# An antibody against a Clostridia cofactor biosynthesis domain

The target is a dinitrogenase iron-molybdenum cofactor biosynthesis domain-containing protein from Clostridia, possibly represented here by a single domain.

Target sequence: MKIAVATDGKTLTSRVAGEFTQCTHLLIVDMETMAFEAFEHDRVRDEEGLALAQLVVRHDCEALITGRIEGEPFELLAAEQITRYYGAGYTAAEALDLMEKLQLEIICDYEGSPDHLHGLSCEGACEGVEH

Starting antibody Fv: VH: QVQLVQSGAEVKKPGSSVKVSCKASGYTSRGSLLHWVRQAPGQGLEWIGYILPLNGETEYNQKFKDKATITADESTNTAYMELSSLRSEDTAVYYCARGTGPLEYWGQGTLVTVSS VL: DIQMTQSPSTLSASVGDRVTITCSASSSINLLHWYQQKPGKAPKLLIYTVSNLASGVPARFSGSGSGTEFTLTISSLQPDDFATYYCHQSFSYPQTFGQGTKVEVK

The site spans a target helix carrying A93, E94, L96 and D97, the nearby strand residue M34, and loops around T13, R15 and G89. Numbering is sequential along each chain and follows no antibody scheme. All structures and outcomes here are computed, and none has been checked by experiment.

Each step is compared with the baseline, the best design so far, and only improvements carry forward.

## CDR-H1, CDR-L3 and CDR-H2

For the first step, heavy-chain G31R, the takeaway is that predicted binding deteriorates. Glycine only grazes target A93, E94 and D97, and the arginine variant cannot be placed reliably. Its long, charged side chain may be hard to accommodate.

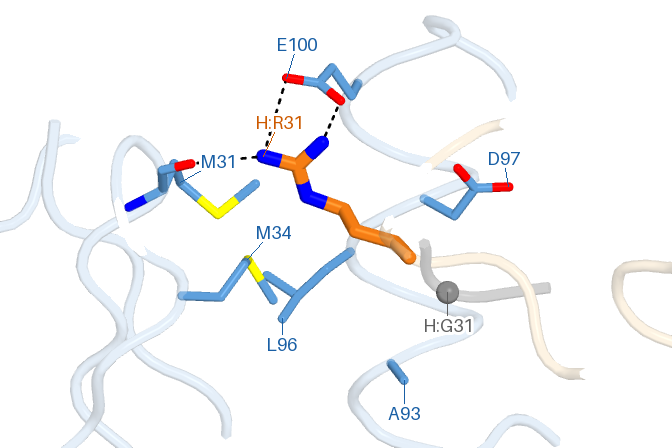
Heavy-chain G31R near target M34, A93, L96 and D97, with the old residue gray, the new one orange and the target blue. Each close-up shows one of several predicted models, with close polar atoms joined by dashes; a bond that most other predictions lack is treated as absent in the text.

The model suggests that light-chain S92P leaves affinity far lower than before. Serine makes little contact with target R15, yet proline leaves the complex poorly defined. Proline restricts the backbone, so it may distort the loop where light-chain F91 hydrogen-bonds to that arginine.

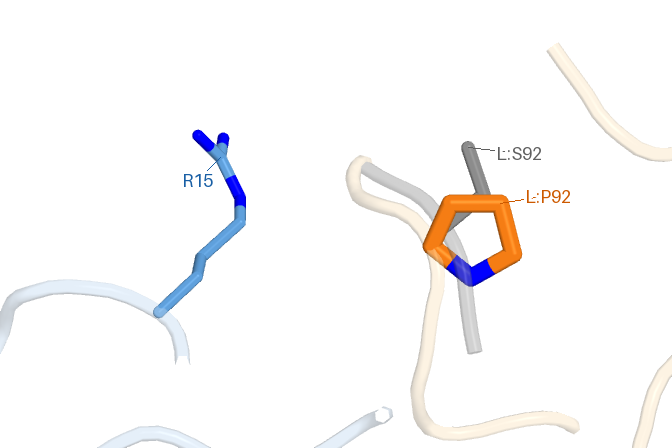
Light-chain S92P beside target R15.

Heavy-chain E57D is predicted to be roughly neutral for binding, so glutamate stays. Glutamate hydrogen-bonds to target T11 and T13, including the T13 backbone, while the shorter aspartate only rests against T13. The contacts do not explain why losing those bonds costs so little.

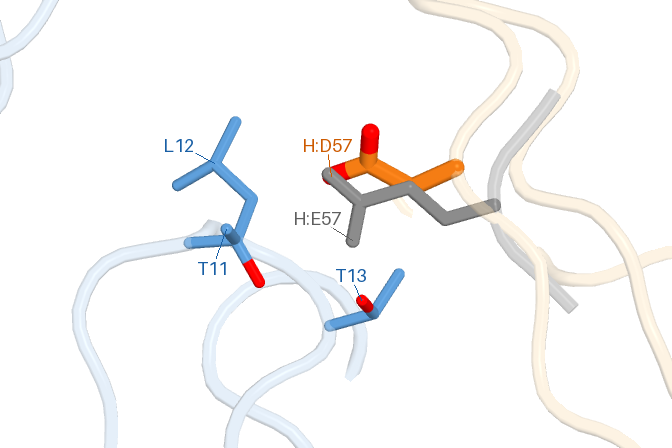
Heavy-chain E57D with target T11, L12 and T13.

The light-chain Y93G variant is expected to associate more readily than the baseline, and replaces it. Tyrosine lies against target R15, which glycine hardly reaches. Removing the ring may give the arginine room or let the loop settle more comfortably.

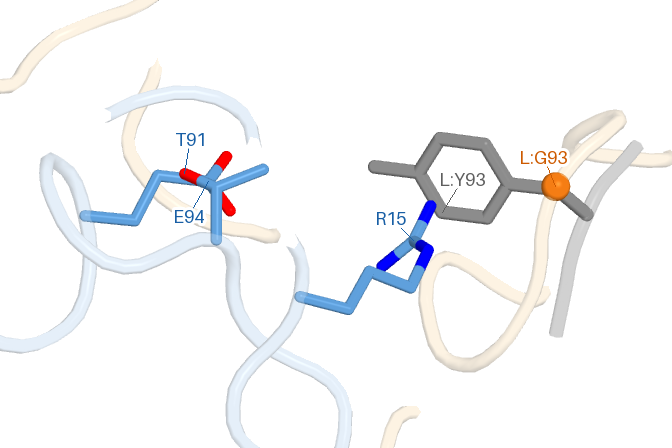
Light-chain Y93G near target R15, T91 and E94.

Combining heavy-chain S29G and G31L helps predicted binding, and both carry forward. Position 29 gives up its hydrogen bond to target D97, while the new leucine nestles against target M34, A93, L96 and D97. Covering this largely nonpolar patch plausibly outweighs the lost bond, though the step does not separate the substitutions.

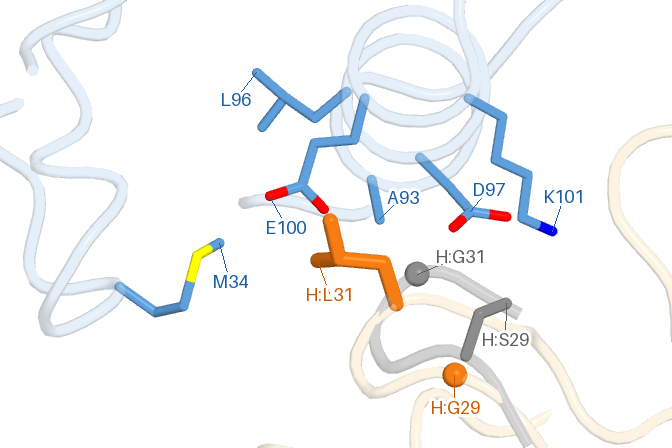
Heavy-chain S29G and G31L with target M34, A93, L96 and D97.

Modeled next are heavy-chain L31R and G101P, which together appear to impair binding. Arginine keeps leucine's partners, reaches target M31 and forms a salt bridge with target E100, but heavy-chain R30 loses its own bridge to E100. Proline loses glycine's backbone hydrogen bond to target E94.

Elsewhere, light-chain T49 gains a hydrogen bond to target Y90, and heavy-chain E57 loses its hold on target L12. Either substitution could be responsible. Notice that a new salt bridge may merely replace an existing one.

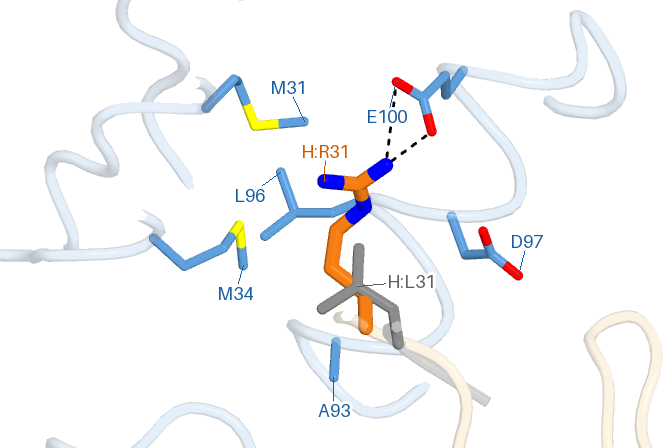
Heavy-chain L31R among target M31, M34, D97 and E100.

## Around target M34, Y90 and the helix

The takeaway for heavy-chain L54E is that computed binding deteriorates sharply. Leucine sits against target M34, whereas glutamate yields no dependable arrangement of the complex. A charge beside methionine probably sacrifices nonpolar packing and is costly to shield from water.

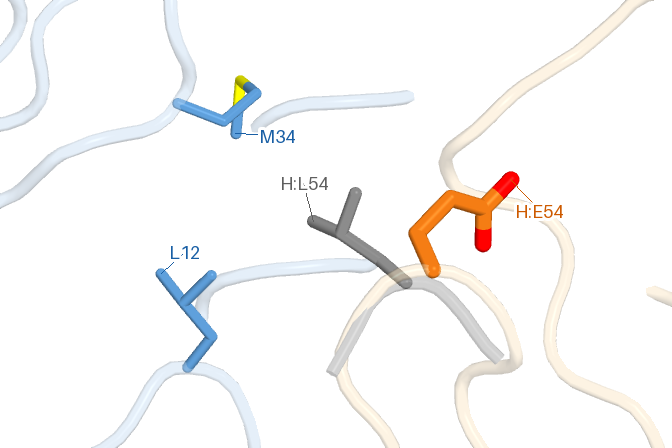
Heavy-chain L54E, laid onto the earlier design's pose, near target L12 and M34.

The model suggests that light-chain L31Y lowers affinity. Tyrosine retains leucine's contacts with target G89 and Y90, and adds packing and a hydrogen bond to the backbone at target A88. These additions do not explain the decline, a reminder that more contact need not mean a better fit.

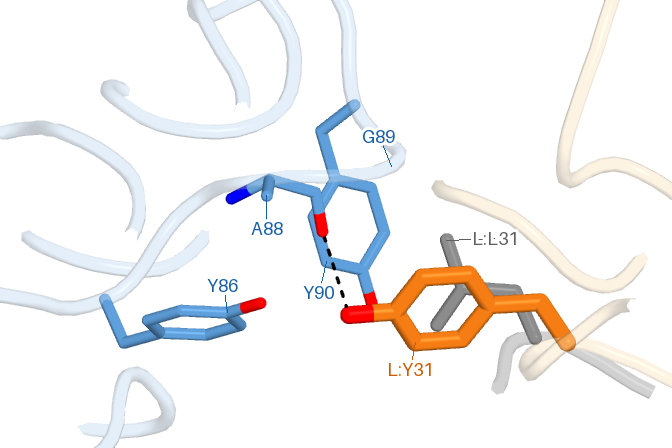
Light-chain L31Y beside target Y86, A88, G89 and Y90.

Heavy-chain L54R is predicted to be strongly unfavorable for binding. Leucine's contact with target M34 again gives way to an uncertain complex. Since both charges fare badly, the likely requirement is a nonpolar side chain.

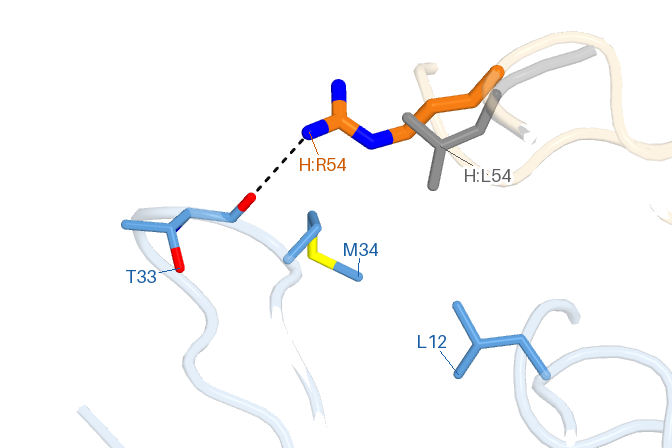
Heavy-chain L54R near target L12, T33 and M34.

The heavy-chain T100L variant is expected to associate less readily than the baseline. Threonine touches target E94 and L98 and hydrogen-bonds to D97. Leucine contacts target D97, L98 and K101 but has no hydroxyl for that bond, and neighboring heavy-chain G101 loses its backbone bond to target E94. These polar losses may account for the decline.

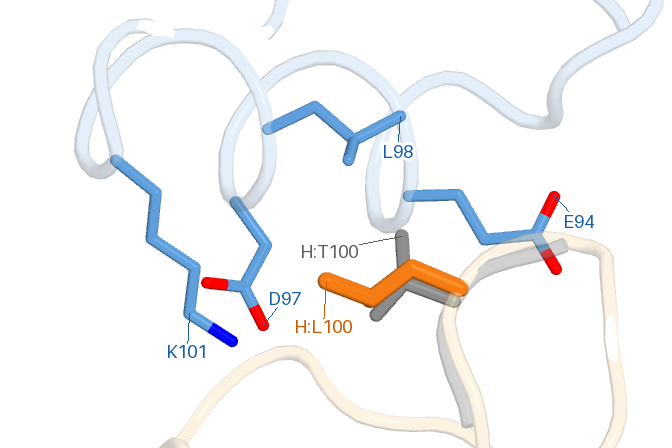
Heavy-chain T100L with target E94, D97, L98 and K101.

The heavy-chain L52F change greatly hurts predicted binding. Leucine fits among target L12, T13 and A93, where loop and helix meet, but the phenylalanine variant finds no convincing placement. Both residues are hydrophobic, which points to the ring's size or rigidity as the problem.

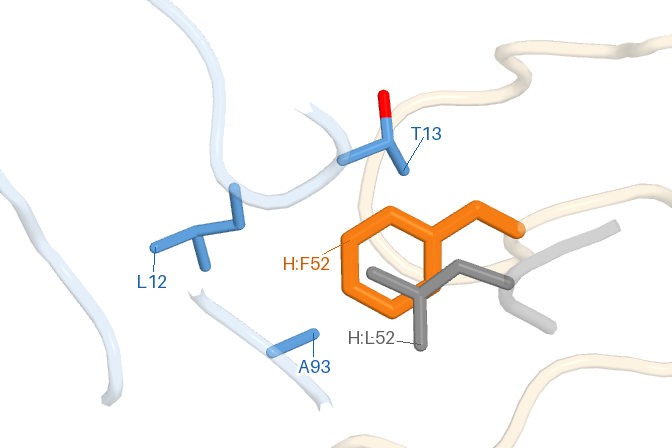
Heavy-chain L52F among target L12, T13 and A93.

## CDR-H3 and its neighboring loops

This step models heavy-chain T100H with light-chain G93E, and the pair appears to impair binding. Histidine preserves threonine's contacts, including the hydrogen bond to target D97, while glutamate adds packing and a salt bridge with target R15. The contacts offer no clear cause, and neither substitution can be blamed alone.

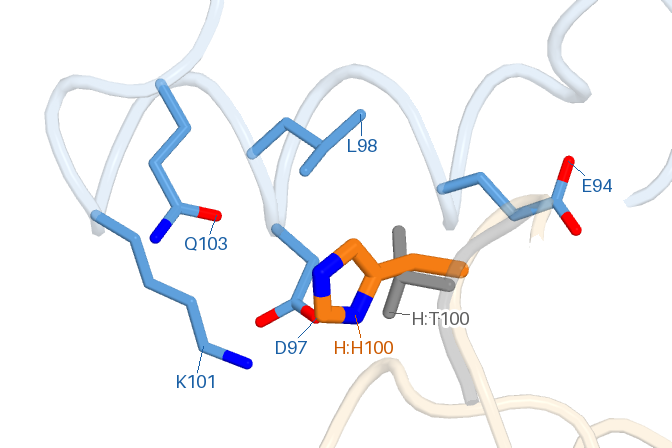
Heavy-chain T100H near target E94, D97, L98 and Q103.

For heavy-chain G101R with light-chain L31I, the takeaway is weaker predicted binding. Arginine trades glycine's backbone bond to target E94 for contact with target L98 and a hydrogen bond to Q103. Isoleucine still meets target G89 and Y90, and light-chain G93 gains a backbone bond to target R15. The lost E94 bond is a reasonable suspect, although it is not isolated.

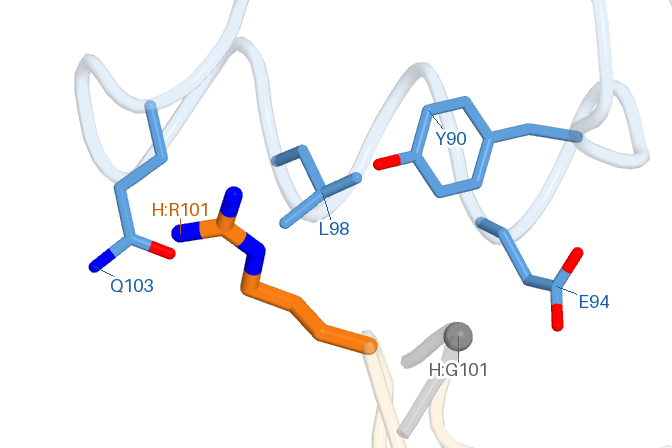
Heavy-chain G101R with target Y90, E94, L98 and Q103.

The model suggests that heavy-chain L31Y leaves affinity lower than before. Tyrosine keeps leucine's contacts with target M34, A93, L96 and D97 and extends to target L12 and M31. No lost contact explains the result, but the patch may suit a compact aliphatic group better than a large ring with a polar tip.

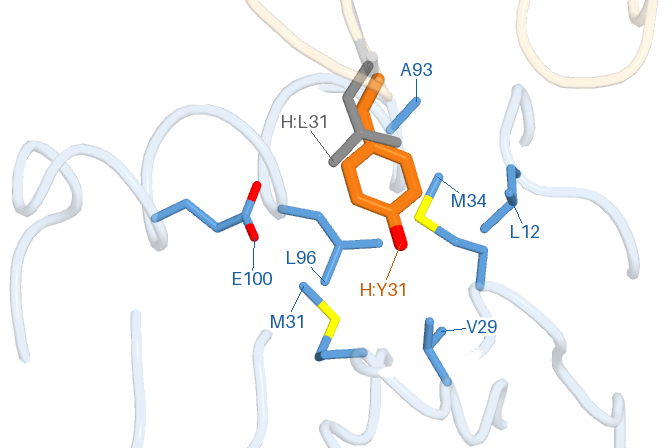
Heavy-chain L31Y among target L12, M31, M34, A93 and L96.

## Around target Y86 and R15

Light-chain N30E is predicted to be favorable for binding and joins the baseline. Asparagine only brushes target Y86 and A88, whereas glutamate hydrogen-bonds to Y86. Its extra length probably brings an acceptor within reach of the tyrosine hydroxyl.

The interface also shifts elsewhere. Light-chain G93 gains a backbone bond to target R15, heavy-chain L52 loses contact with target T13, and heavy-chain E57 loses its bond to target T11.

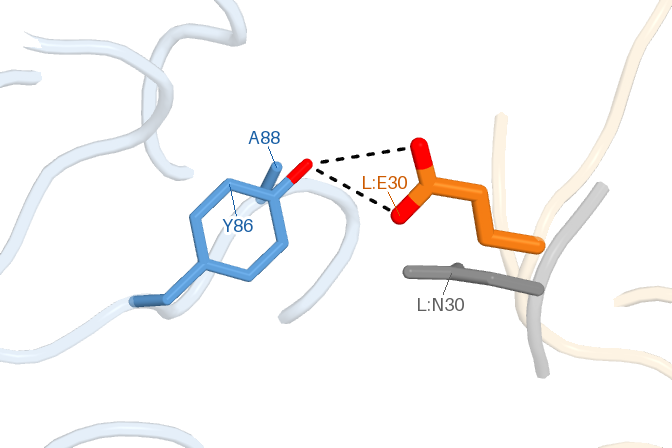
Light-chain N30E beside target Y86 and A88.

With light-chain G93Y, which restores the starting residue, the antibody is expected to associate less readily. Tyrosine leans on target R15, but the backbone bonds to that arginine from light-chain positions 90 and 93 disappear. Heavy-chain L52 regains contact with target T13. Together with the earlier Y93G step, this suggests that the ring hinders the loop's backbone from engaging the arginine.

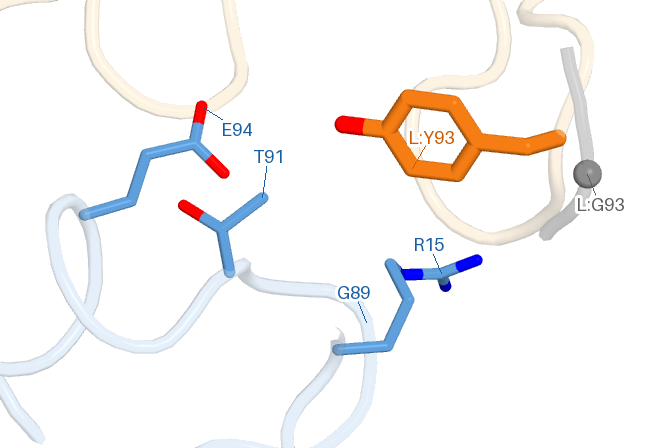
Light-chain G93Y near target R15, G89, T91 and E94.

Pairing heavy-chain G101K with light-chain S90Q hurts computed binding. Lysine loses glycine's backbone bond to target E94 and scarcely reaches target Q103. Glutamine keeps the backbone bond to target R15 and adds its own hydrogen bond to target E94. That bond may be a poor replacement for the lost one, but the two effects cannot be separated.

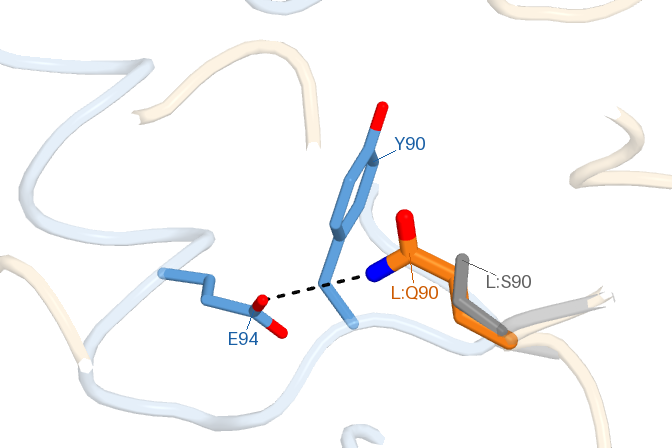
Light-chain S90Q with target Y90 and E94.

## The whole interface

The best design carries heavy-chain S29G and G31L with light-chain N30E and Y93G. It is predicted to bind far better than the start, and its interface is modeled with confidence.

Final sequences: VH: QVQLVQSGAEVKKPGSSVKVSCKASGYTGRLSLLHWVRQAPGQGLEWIGYILPLNGETEYNQKFKDKATITADESTNTAYMELSSLRSEDTAVYYCARGTGPLEYWGQGTLVTVSS VL: DIQMTQSPSTLSASVGDRVTITCSASSSIELLHWYQQKPGKAPKLLIYTVSNLASGVPARFSGSGSGTEFTLTISSLQPDDFATYYCHQSFSGPQTFGQGTKVEVK

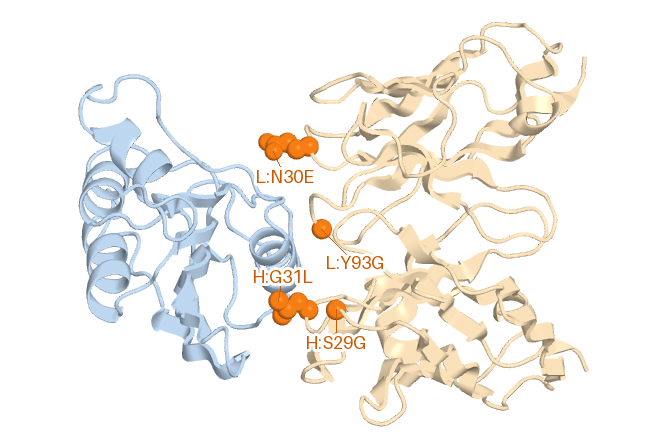
The final complex, with the target pale blue, the antibody pale orange and the side chains that differ from the start as orange spheres.

The predictions favor medium-sized nonpolar side chains at the packing positions. Leucine suits heavy-chain 31 against target M34, A93 and L96, heavy-chain 52 against target L12 and A93, heavy-chain 54 against target M34, and light-chain 31 against target G89 and Y90.

Along the helix, they favor heavy-chain T100 bonding to target D97 and heavy-chain G101 bonding to target E94, although that glycine is only ever replaced in paired steps. Heavy-chain R30 supplies a salt bridge to target E100, and heavy-chain 57 accepts either acidic residue beside target T13. On the light chain, the preference is for glutamate at 30, reaching target Y86, and glycine at 93, where the CDR-L3 backbone holds target R15.

The predictions argue against charge at heavy-chain 54, arginine at heavy-chain 31 and proline at light-chain 92. They also disfavor the aromatic rings tried at heavy-chain 31 and 52 and light-chain 31 and 93, even where a ring adds contacts.